# Tuning an antibody interface against a gammaproteobacterial cytoplasmic protein

The target is a cytoplasmic protein from Gammaproteobacteria: MAWELESLSKCLSSNANWNVSIDGDCLSITDEDGLDAYVAISGDQILVETLLFATDTVTDVAALNEQILRTHQFVPLTTVAITAIEGQSYYMAFGALSARSTEDSVLLEVETLFANVPVLLQAYAEYLN

The starting design is an antibody Fv: VH: QVQLVQSGAEVKKPGSSVKVSCKASGYIFNIFSIHWVRQAPGQGLEWMGIIDLLDGRIYYNQRFKGRVTITADESTSTAYMELSSLRSEDTAVYYCARQANTGTRLQYWGQGTLVTVSS VL: DIVMTQTPLSLSVTPGQPASISCRSSQSLPQTRWFSHLHWYLQKPGQSPQLLIYKISNRYSGVPDRFSGSGSGTDFTLKISRVEAEDVGVYYCMQGLQTPYTFGQGTKLEIK

Predicted complex (target, then binder):
């Protein structure tokens, strides 16, 4: 199955709890709690991404990075990374799927990302401020 | 379903203080910021301040010059706004509002609390 | 402080006709896909404000597609393609770039 932005939008809109809109060449998704994510097709991948917080808010970046590396294997289907947006660094939660993933896999990835975000935010809160 | 339920209307005398509560339910309280916004009768919206419950930071509109204190109690999922040294110009409806996780859009609003300041 | 200026401050519209509200900021509001800086709220008579449009052009959940937002830099517009009776109320733009966050003065929409 080859995904396109419109077919991906239709798939993700099947979840009544999500507000899905096209935002340029990606999809913006908001869950019922107001958590935001973006979904994009990038070559052979579907990427599901959301920001957690800026690195500037972290009191001990090395300690947090160590914690992330030691624990991220226990976070199902979601990875944590640092990315740059307009010259600022952010921690990001993301998942990467094959562009040939089934509809069920795409829905599960997005659902799991939204479920992981609050857990990750709470787990990392002691490293902020 | 996300809800923000505020305390009831209050009548106060000039020079006193008022503390408005905002009880949150239907979501994880300490990962979202809470804003306070007021609206004087027949007037527009005025932002008062924000508490970021994830990192504990609080920012105030300096127009209130230290008269506003925003707090939260995580055990009861309740935010509070206290306005001191009340003046008649502080007569307004006071709202709490919860923002999205990324960005300052105010997705959910409390029902508002009328505070009337009169002698 | 960033000043948000709305025009007009009052609109009287025949049902079924379009409406347009302008919002101008005193300084540029940068736009990225991640960060939202310009939002619109509707306050219906006797109600709390409600989010209408966020990040310039995204309709919030439950908002009819007759509402649209556009703009960049310092100039932003909310449009209603065909006004209905339920659209009555006061519309506010808001900047979320920096504290203190600020609203426009409001635009009161009435049916005539």
């Amino acid at each position: 199955m080859a995904w396109e932005l419109e077919s991906l939008s239709k798939c993700l809109s099947s979840n009544a709890n999500w507000n899905v809109s096209i935002d340029g060449d990606c999809l913006s998704i908001t869950d019922e709690d107001g958590l935001d994510a973006y979904v994009a097709i990038s070559g052979d991948q579907i990427l599901v991404e959301t920001l957690l917080f800026a690195t500037d808010t972290v009191t001990d970046v090395a300690a947090l990075n160590e914690q992330i590396l030691r624990t991220h294997q226990f976070v199902p289907l979601t990875t944590v990374a640092i990315t740059a947006i307009e010259g600022q660094s952010y921690y990001m939660a993301f998942g990467a799927l094959s562009a040939r993933s089934t509809e069920d896999s795409v829905l599960l990835e997005v659902e799991t990302l939204f479920a992981n975000v609050p857990v990750l935010l709470q787990a990392y809160a002691e490293y902020l401020n | 379903q996300v809800q923000l339920v505020q305390s009831g209307a209050e009548v106060k005398k000039p020079g006193s203080s008022v503390k408005v509560s905002c009880k949150a339910s239907g979501y994880i309280f300490n990962i979202f910021s809470i804003h306070w916004v007021r609206q004087a009768p027949g007037q527009g919206l005025e932002w008062m301040g924000i508490i970021d419950l994830l990192d504990g930071r609080i920012y105030y509109n300096q127009r209130f010059k230290g008269r506003v204190t925003i707090t939260a109690d995580e055990s009861t999922s309740t935010a509070y706004m206290e306005l001191s040294s009340l003046r008649s110009e502080d007569t307004a409806v006071y709202y709490c509002a919860r923002q999205a996780n990324t960005g300052t859009r105010l997705q959910y609003w409390g029902q508002g609390t009328l505070v009337t300041v009169s002698s | 402080d960033i000043v948000m200026t709305q025009t007009p401050l009052s609109l009287s519209v025949t049902p079924g006709q379009p409406a347009s509200i302008s919002c101008r900021s005193s300084q540029s509001l940068p736009q990225t896909r991640w960060f939202s800086h310009l939002h619109w709220y509707l306050q219906k008579p006797g109600q709390s404000p409600q989010l209408l449009i966020y990040k310039i052009s995204n309709r919030y959940s439950g908002v009819p597609d007759r509402f649209s937002g556009s703009g960049s830099g310092t100039d932003f517009t909310l449009k209603i393609s065909r006004v209905e009776a339920e659209d009555v109320g006061v519309y506010y733009c808001m900047q979320g770039l920096q504290t203190p966050y600020t609203f426009g003065q409001g635009t009161k929409l009435e049916i005539k």

All structures and outcomes here are computed, and none has been confirmed by experiment. Antibody residues carry the prefix H: (heavy chain) or L: (light chain), and target residues have none. Numbering runs sequentially along each chain and follows no antibody scheme.

In the starting design, CDR-H1 and CDR-H2 lie against the target helix bearing P118, L121 and Q122 and the tail ending in L128 and N129. CDR-H3 meets the acidic stretch from E32 to D36. CDR-L1 rests on the target's strands, with L:W34 against Y38, E49, T50, L51 and I85. Each step mutates the parent, meaning the best design so far, and is judged against it.

1. Compared with the parent, the binder carrying H:L54P/H:R57N shows a large loss of predicted affinity. In the parent's CDR-H2, H:L54 nestles against L121 and L128, and H:R57 leans on N129. The variant cannot be placed reliably on the target. Proline may distort the loop while removing a hydrophobic contact, but this step cannot separate the two mutations.

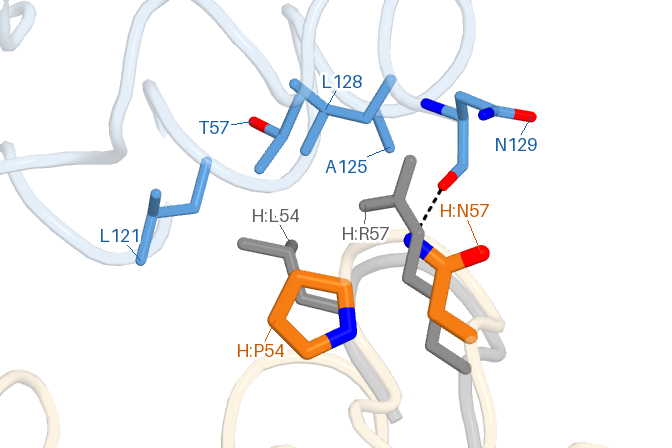
H:L54P/H:R57N near L121, A125, L128 and N129, with old side chains in gray, new ones in orange and target residues in blue. Dashes in these pictures mark polar contacts in a single prediction; a bond that most other predictions lack is treated as absent in the text.

2. For the H:R57S variant, predicted affinity holds steady. The short serine gives up arginine's contact with N129 and finds no lasting replacement. That contact therefore seems dispensable, which makes the proline the likelier cause of the loss in step 1. The parent is kept.

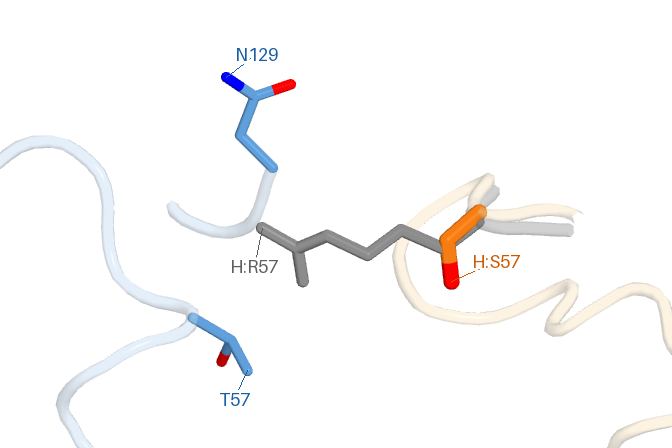
H:R57S beside target residues T57 and N129.

3. The binder bearing H:Y108A is predicted to perform like the parent. This CDR-H3 tyrosine hydrogen-bonds to the backbone of E32, whereas alanine makes no persistent contact. A hydrogen bond can be worth little when water readily replaces it, as may happen here. The mutation is not carried forward.

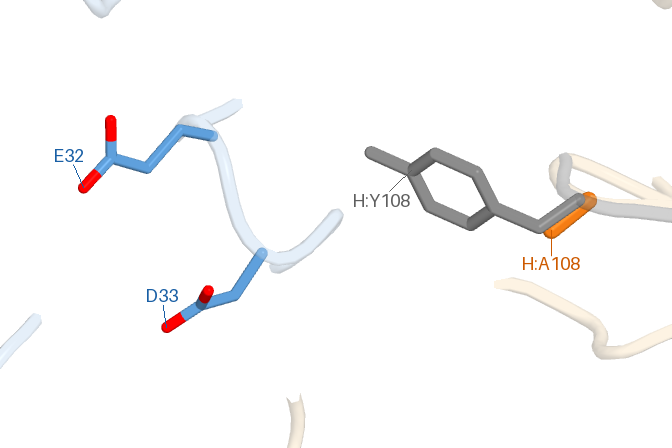
H:Y108A beside target residues E32 and D33.

4. Relative to the parent, H:T102D brings a steep drop in computed affinity. The threonine, in CDR-H3, hydrogen-bonds to D36 and touches L51. No dependable bound arrangement emerges for the variant, so its contacts are unknown. A negative charge next to D36 is a plausible source of repulsion.

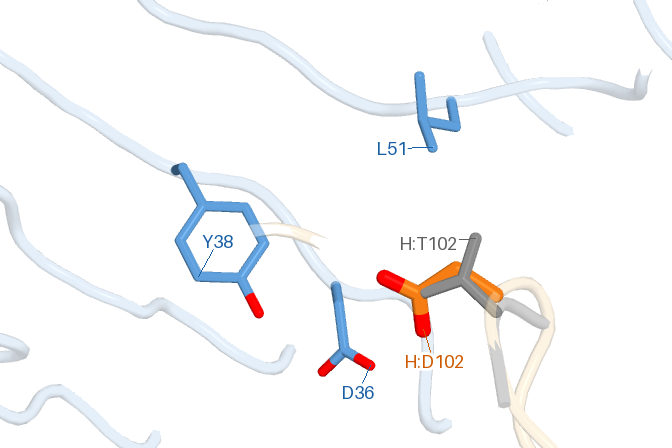
H:T102D with target residues D36, Y38 and L51.

5. For the H:T102N variant, predicted affinity improves. Position 102 trades its contacts with D36 and L51 for packing against L35 and a backbone-to-backbone hydrogen bond with G34. Its neighbors adjust: H:R98 exchanges a bond to the D33 backbone for a salt bridge with that residue, H:N101 pairs its backbone with that of D33, and H:R105 settles against G34. L:K55 loses its bond to Y38. Asparagine resembles aspartate in shape but is neutral, so it probably lets the loop fit along the acidic stretch without repulsion. This variant becomes the parent.

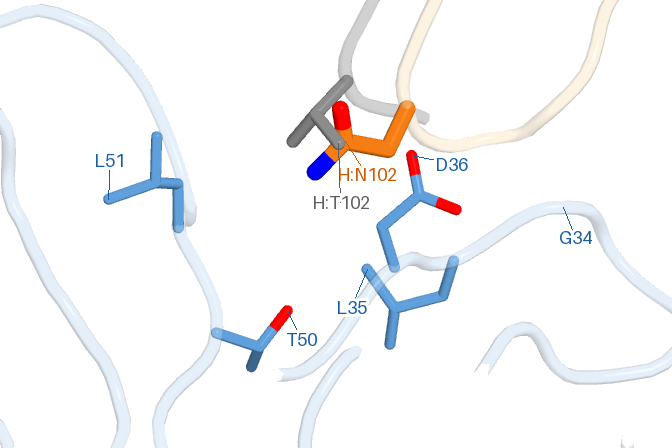
H:T102N with target residues G34, L35, D36 and L51.

6. The binder bearing H:N101V/H:R105V falls far short of the parent in the prediction. H:V101 keeps the backbone bond to D33 and adds contact with L35. H:V105, however, loses arginine's salt bridge to D36 and its hold on G34, and H:N102 lets go of G34 and L35. Removing a positive charge from this acidic site is the likelier cause, although the two mutations are tested together.

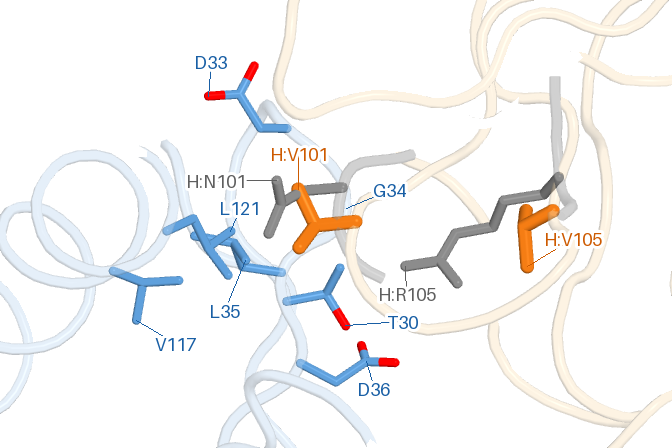
H:N101V/H:R105V along target residues D33, G34, L35 and D36.

7. Compared with the parent, the binder carrying H:G56H shows essentially no change in predicted affinity. This CDR-H2 glycine only grazes N129, and histidine forms no stable contact. The position appears too peripheral for the added side chain to matter, and glycine stays.

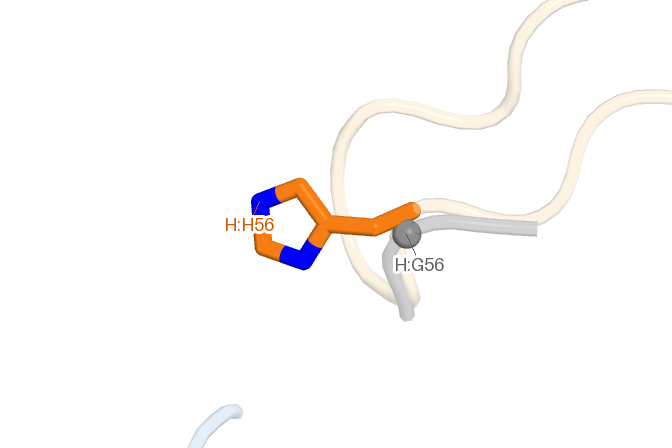
H:G56H, with no target residue near enough to be drawn.

8. For the H:R98Y/L:R33E variant, computed affinity declines sharply. In the parent, H:R98 forms a salt bridge with D33. L:R33 forms one with D25, lies against C26 and Y38, and bonds to Y38 through its backbone. The variant has no trustworthy pose. Removing both positive charges and adding a negative one probably suits this acidic surface poorly, though each mutation's share is unknown.

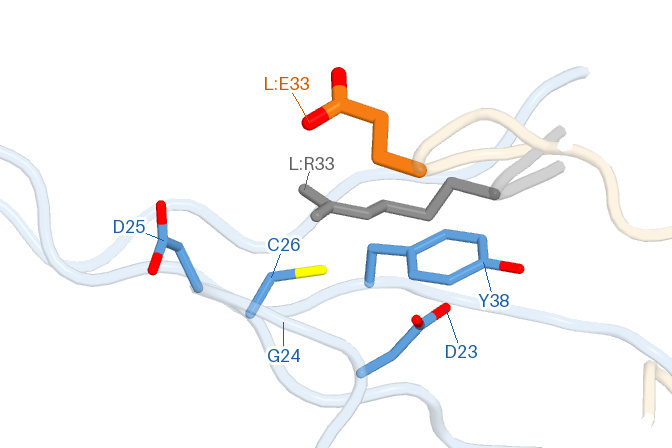
L:R33E among target residues D23, D25, C26 and Y38.

9. The binder bearing H:R98K is expected to bind about as well as the parent. Lysine replaces the salt bridge to D33 with a hydrogen bond to its backbone. H:F32 gains contact with L35, the backbone bond of H:N101 shifts from D33 to G34, and H:N102 releases G34 and L35. These changes seem to balance, suggesting that either positive residue can serve here. Arginine is retained.

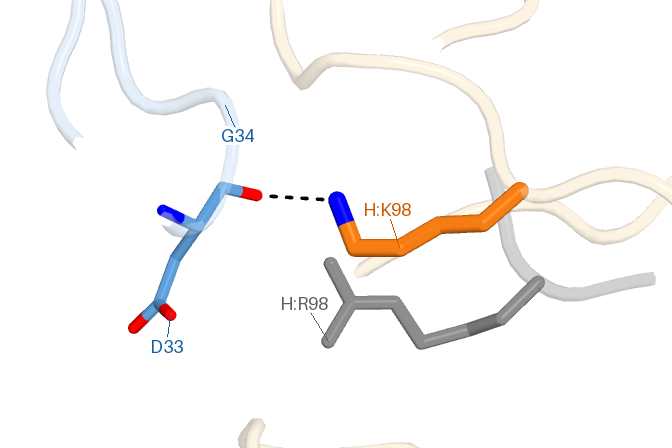
H:R98K beside target residues D33 and G34.

10. Against the parent, the binder carrying H:I28H/H:D55H shows a gain in predicted affinity. In CDR-H1, H:I28 only brushes P118 and Q122, while histidine sits against both. In CDR-H2, H:D55 touches L128, while histidine spans T57, L128 and N129 and hydrogen-bonds to T57. H:R57, H:R98 and H:N101 gain bonds to the target backbone, though H:R105 loses its packing against G34. Histidine's flat, polar ring may fill both sites better, but this step credits neither mutation alone. Both pass into the new parent.

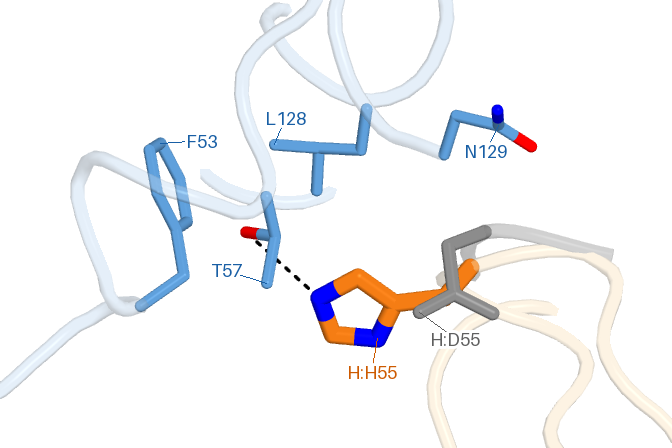
H:D55H with target residues F53, T57, L128 and N129.

11. For the H:H55S variant, modelled affinity declines. Serine loses T57 and scarcely reaches L128 and N129. Farther away, H:N101 loses its bond to G34, and H:Q107 its contacts with E32 and D33. This single mutation supports a contribution from H:H55, probably because the ring can pack and hydrogen-bond at a distance that serine cannot cover.

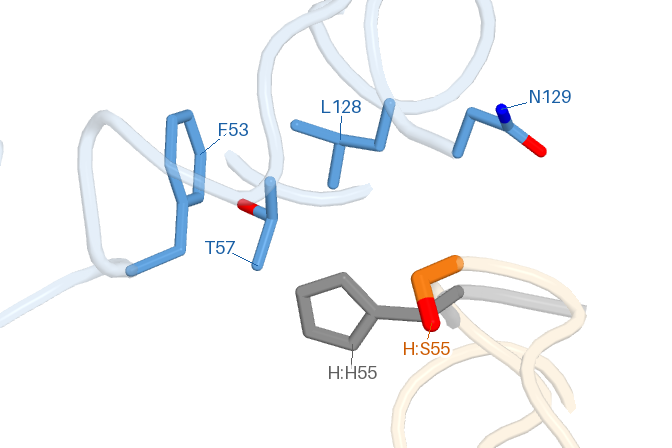
H:H55S with target residues F53, T57, L128 and N129.

12. The binder bearing H:N101L is predicted to outperform the parent. Leucine preserves the backbone bonds to D33 and G34 and the contact with L35, and it also presses against D33. Because those bonds use the main chain, the side chain is apparently free to supply nonpolar surface near L35. The gain comes although H:R98 and H:Y108 lose bonds to the target backbone and H:Q107 loses contact with D33. This variant becomes the parent.

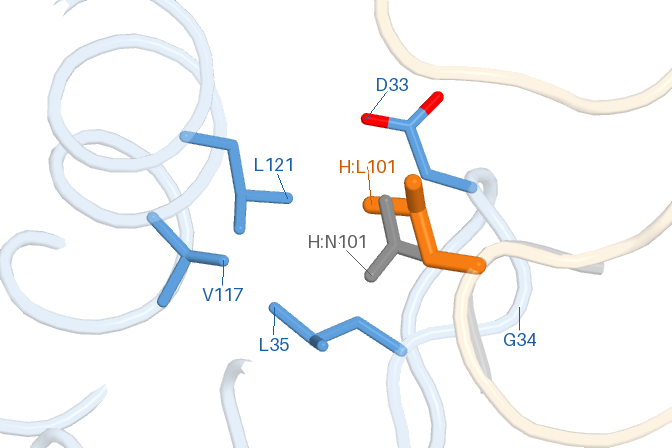
H:N101L among target residues D33, G34, L35, V117 and L121.

13. Compared with the parent, the binder carrying H:R105P shows a large loss of computed affinity. Arginine's salt bridge to D36 and its hydrogen bond to the G34 backbone disappear, and proline makes no lasting contact. Proline may also strain CDR-H3, but valine loses the same interactions in step 6, so the missing arginine is the simplest shared explanation.

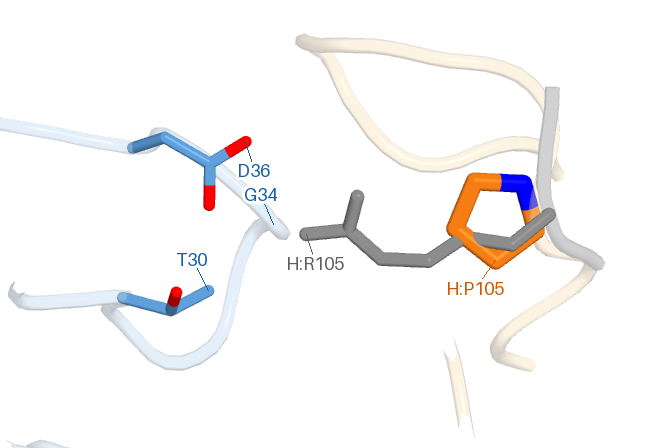
H:R105P beside target residues T30, G34 and D36.

14. For the H:H28Y/H:L101D variant, predicted affinity falls steeply. Tyrosine still lies against P118 and Q122 but lacks histidine's hydrogen bond to Q122. Aspartate still touches L35 but loses the backbone bonds to D33 and G34. H:N102 also parts from G34 and L35, and H:R57 loses its packing against N129. As in step 4, repulsion from the acidic stretch is a likely cause, though the tyrosine may contribute.

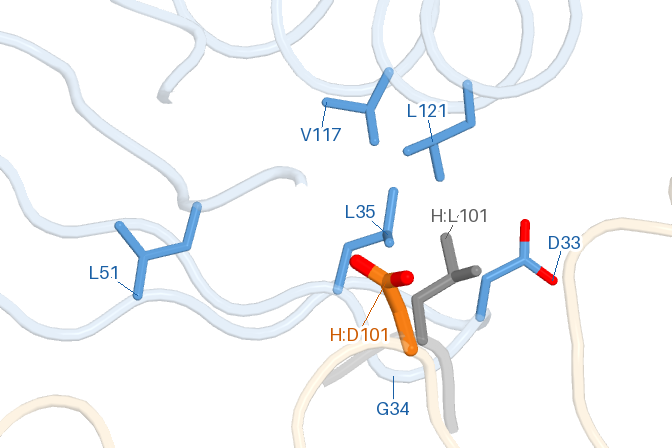
H:L101D among target residues D33, G34, L35, V117 and L121.

The best design overall comes from step 12. It carries H:I28H/H:D55H/H:N101L/H:T102N and is predicted to bind far better than the start, with a confidently modelled interface.

Its sequence is: VH: QVQLVQSGAEVKKPGSSVKVSCKASGYHFNIFSIHWVRQAPGQGLEWMGIIDLLHGRIYYNQRFKGRVTITADESTSTAYMELSSLRSEDTAVYYCARQALNGTRLQYWGQGTLVTVSS VL: DIVMTQTPLSLSVTPGQPASISCRSSQSLPQTRWFSHLHWYLQKPGQSPQLLIYKISNRYSGVPDRFSGSGSGTDFTLKISRVEAEDVGVYYCMQGLQTPYTFGQGTKLEIK

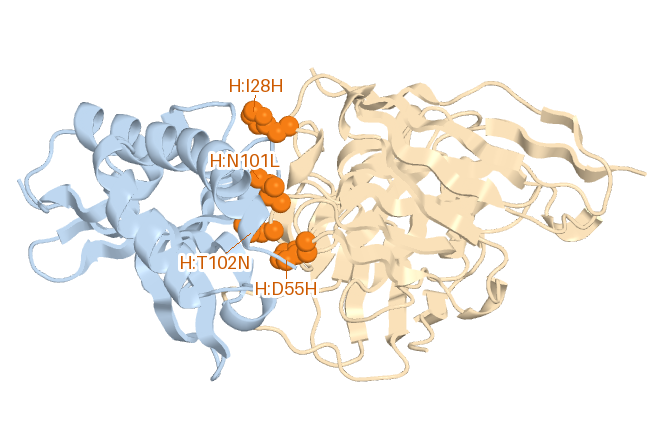
The whole final complex, with the target in pale blue, the binder in pale orange and side chains that differ from the start as orange spheres.

Along the target's E32 to D36 stretch, the predictions favor a CDR-H3 that pairs backbone with backbone and brings positive charge. That means leucine at H:101, neutral asparagine at H:102 and arginine at H:105 to meet D36, with either arginine or lysine tolerated at H:98. At the helix and tail, they favor histidine at H:55 and keeping the hydrophobic H:L54. Histidine also fits at H:28, although neither H:28 nor H:54 is tested alone.

On the light chain, the modelled interface places L:R33 against D23 and D25, and the aromatic L:W34 and L:F35, never mutated here, on the strands. H:G56, H:R57 and H:Y108 each tolerate the single substitution tried. The predictions disfavor variants that put acidic side chains opposite the target's acidic patches, remove H:R105, shrink H:H55 to serine, or introduce proline into the contact loops.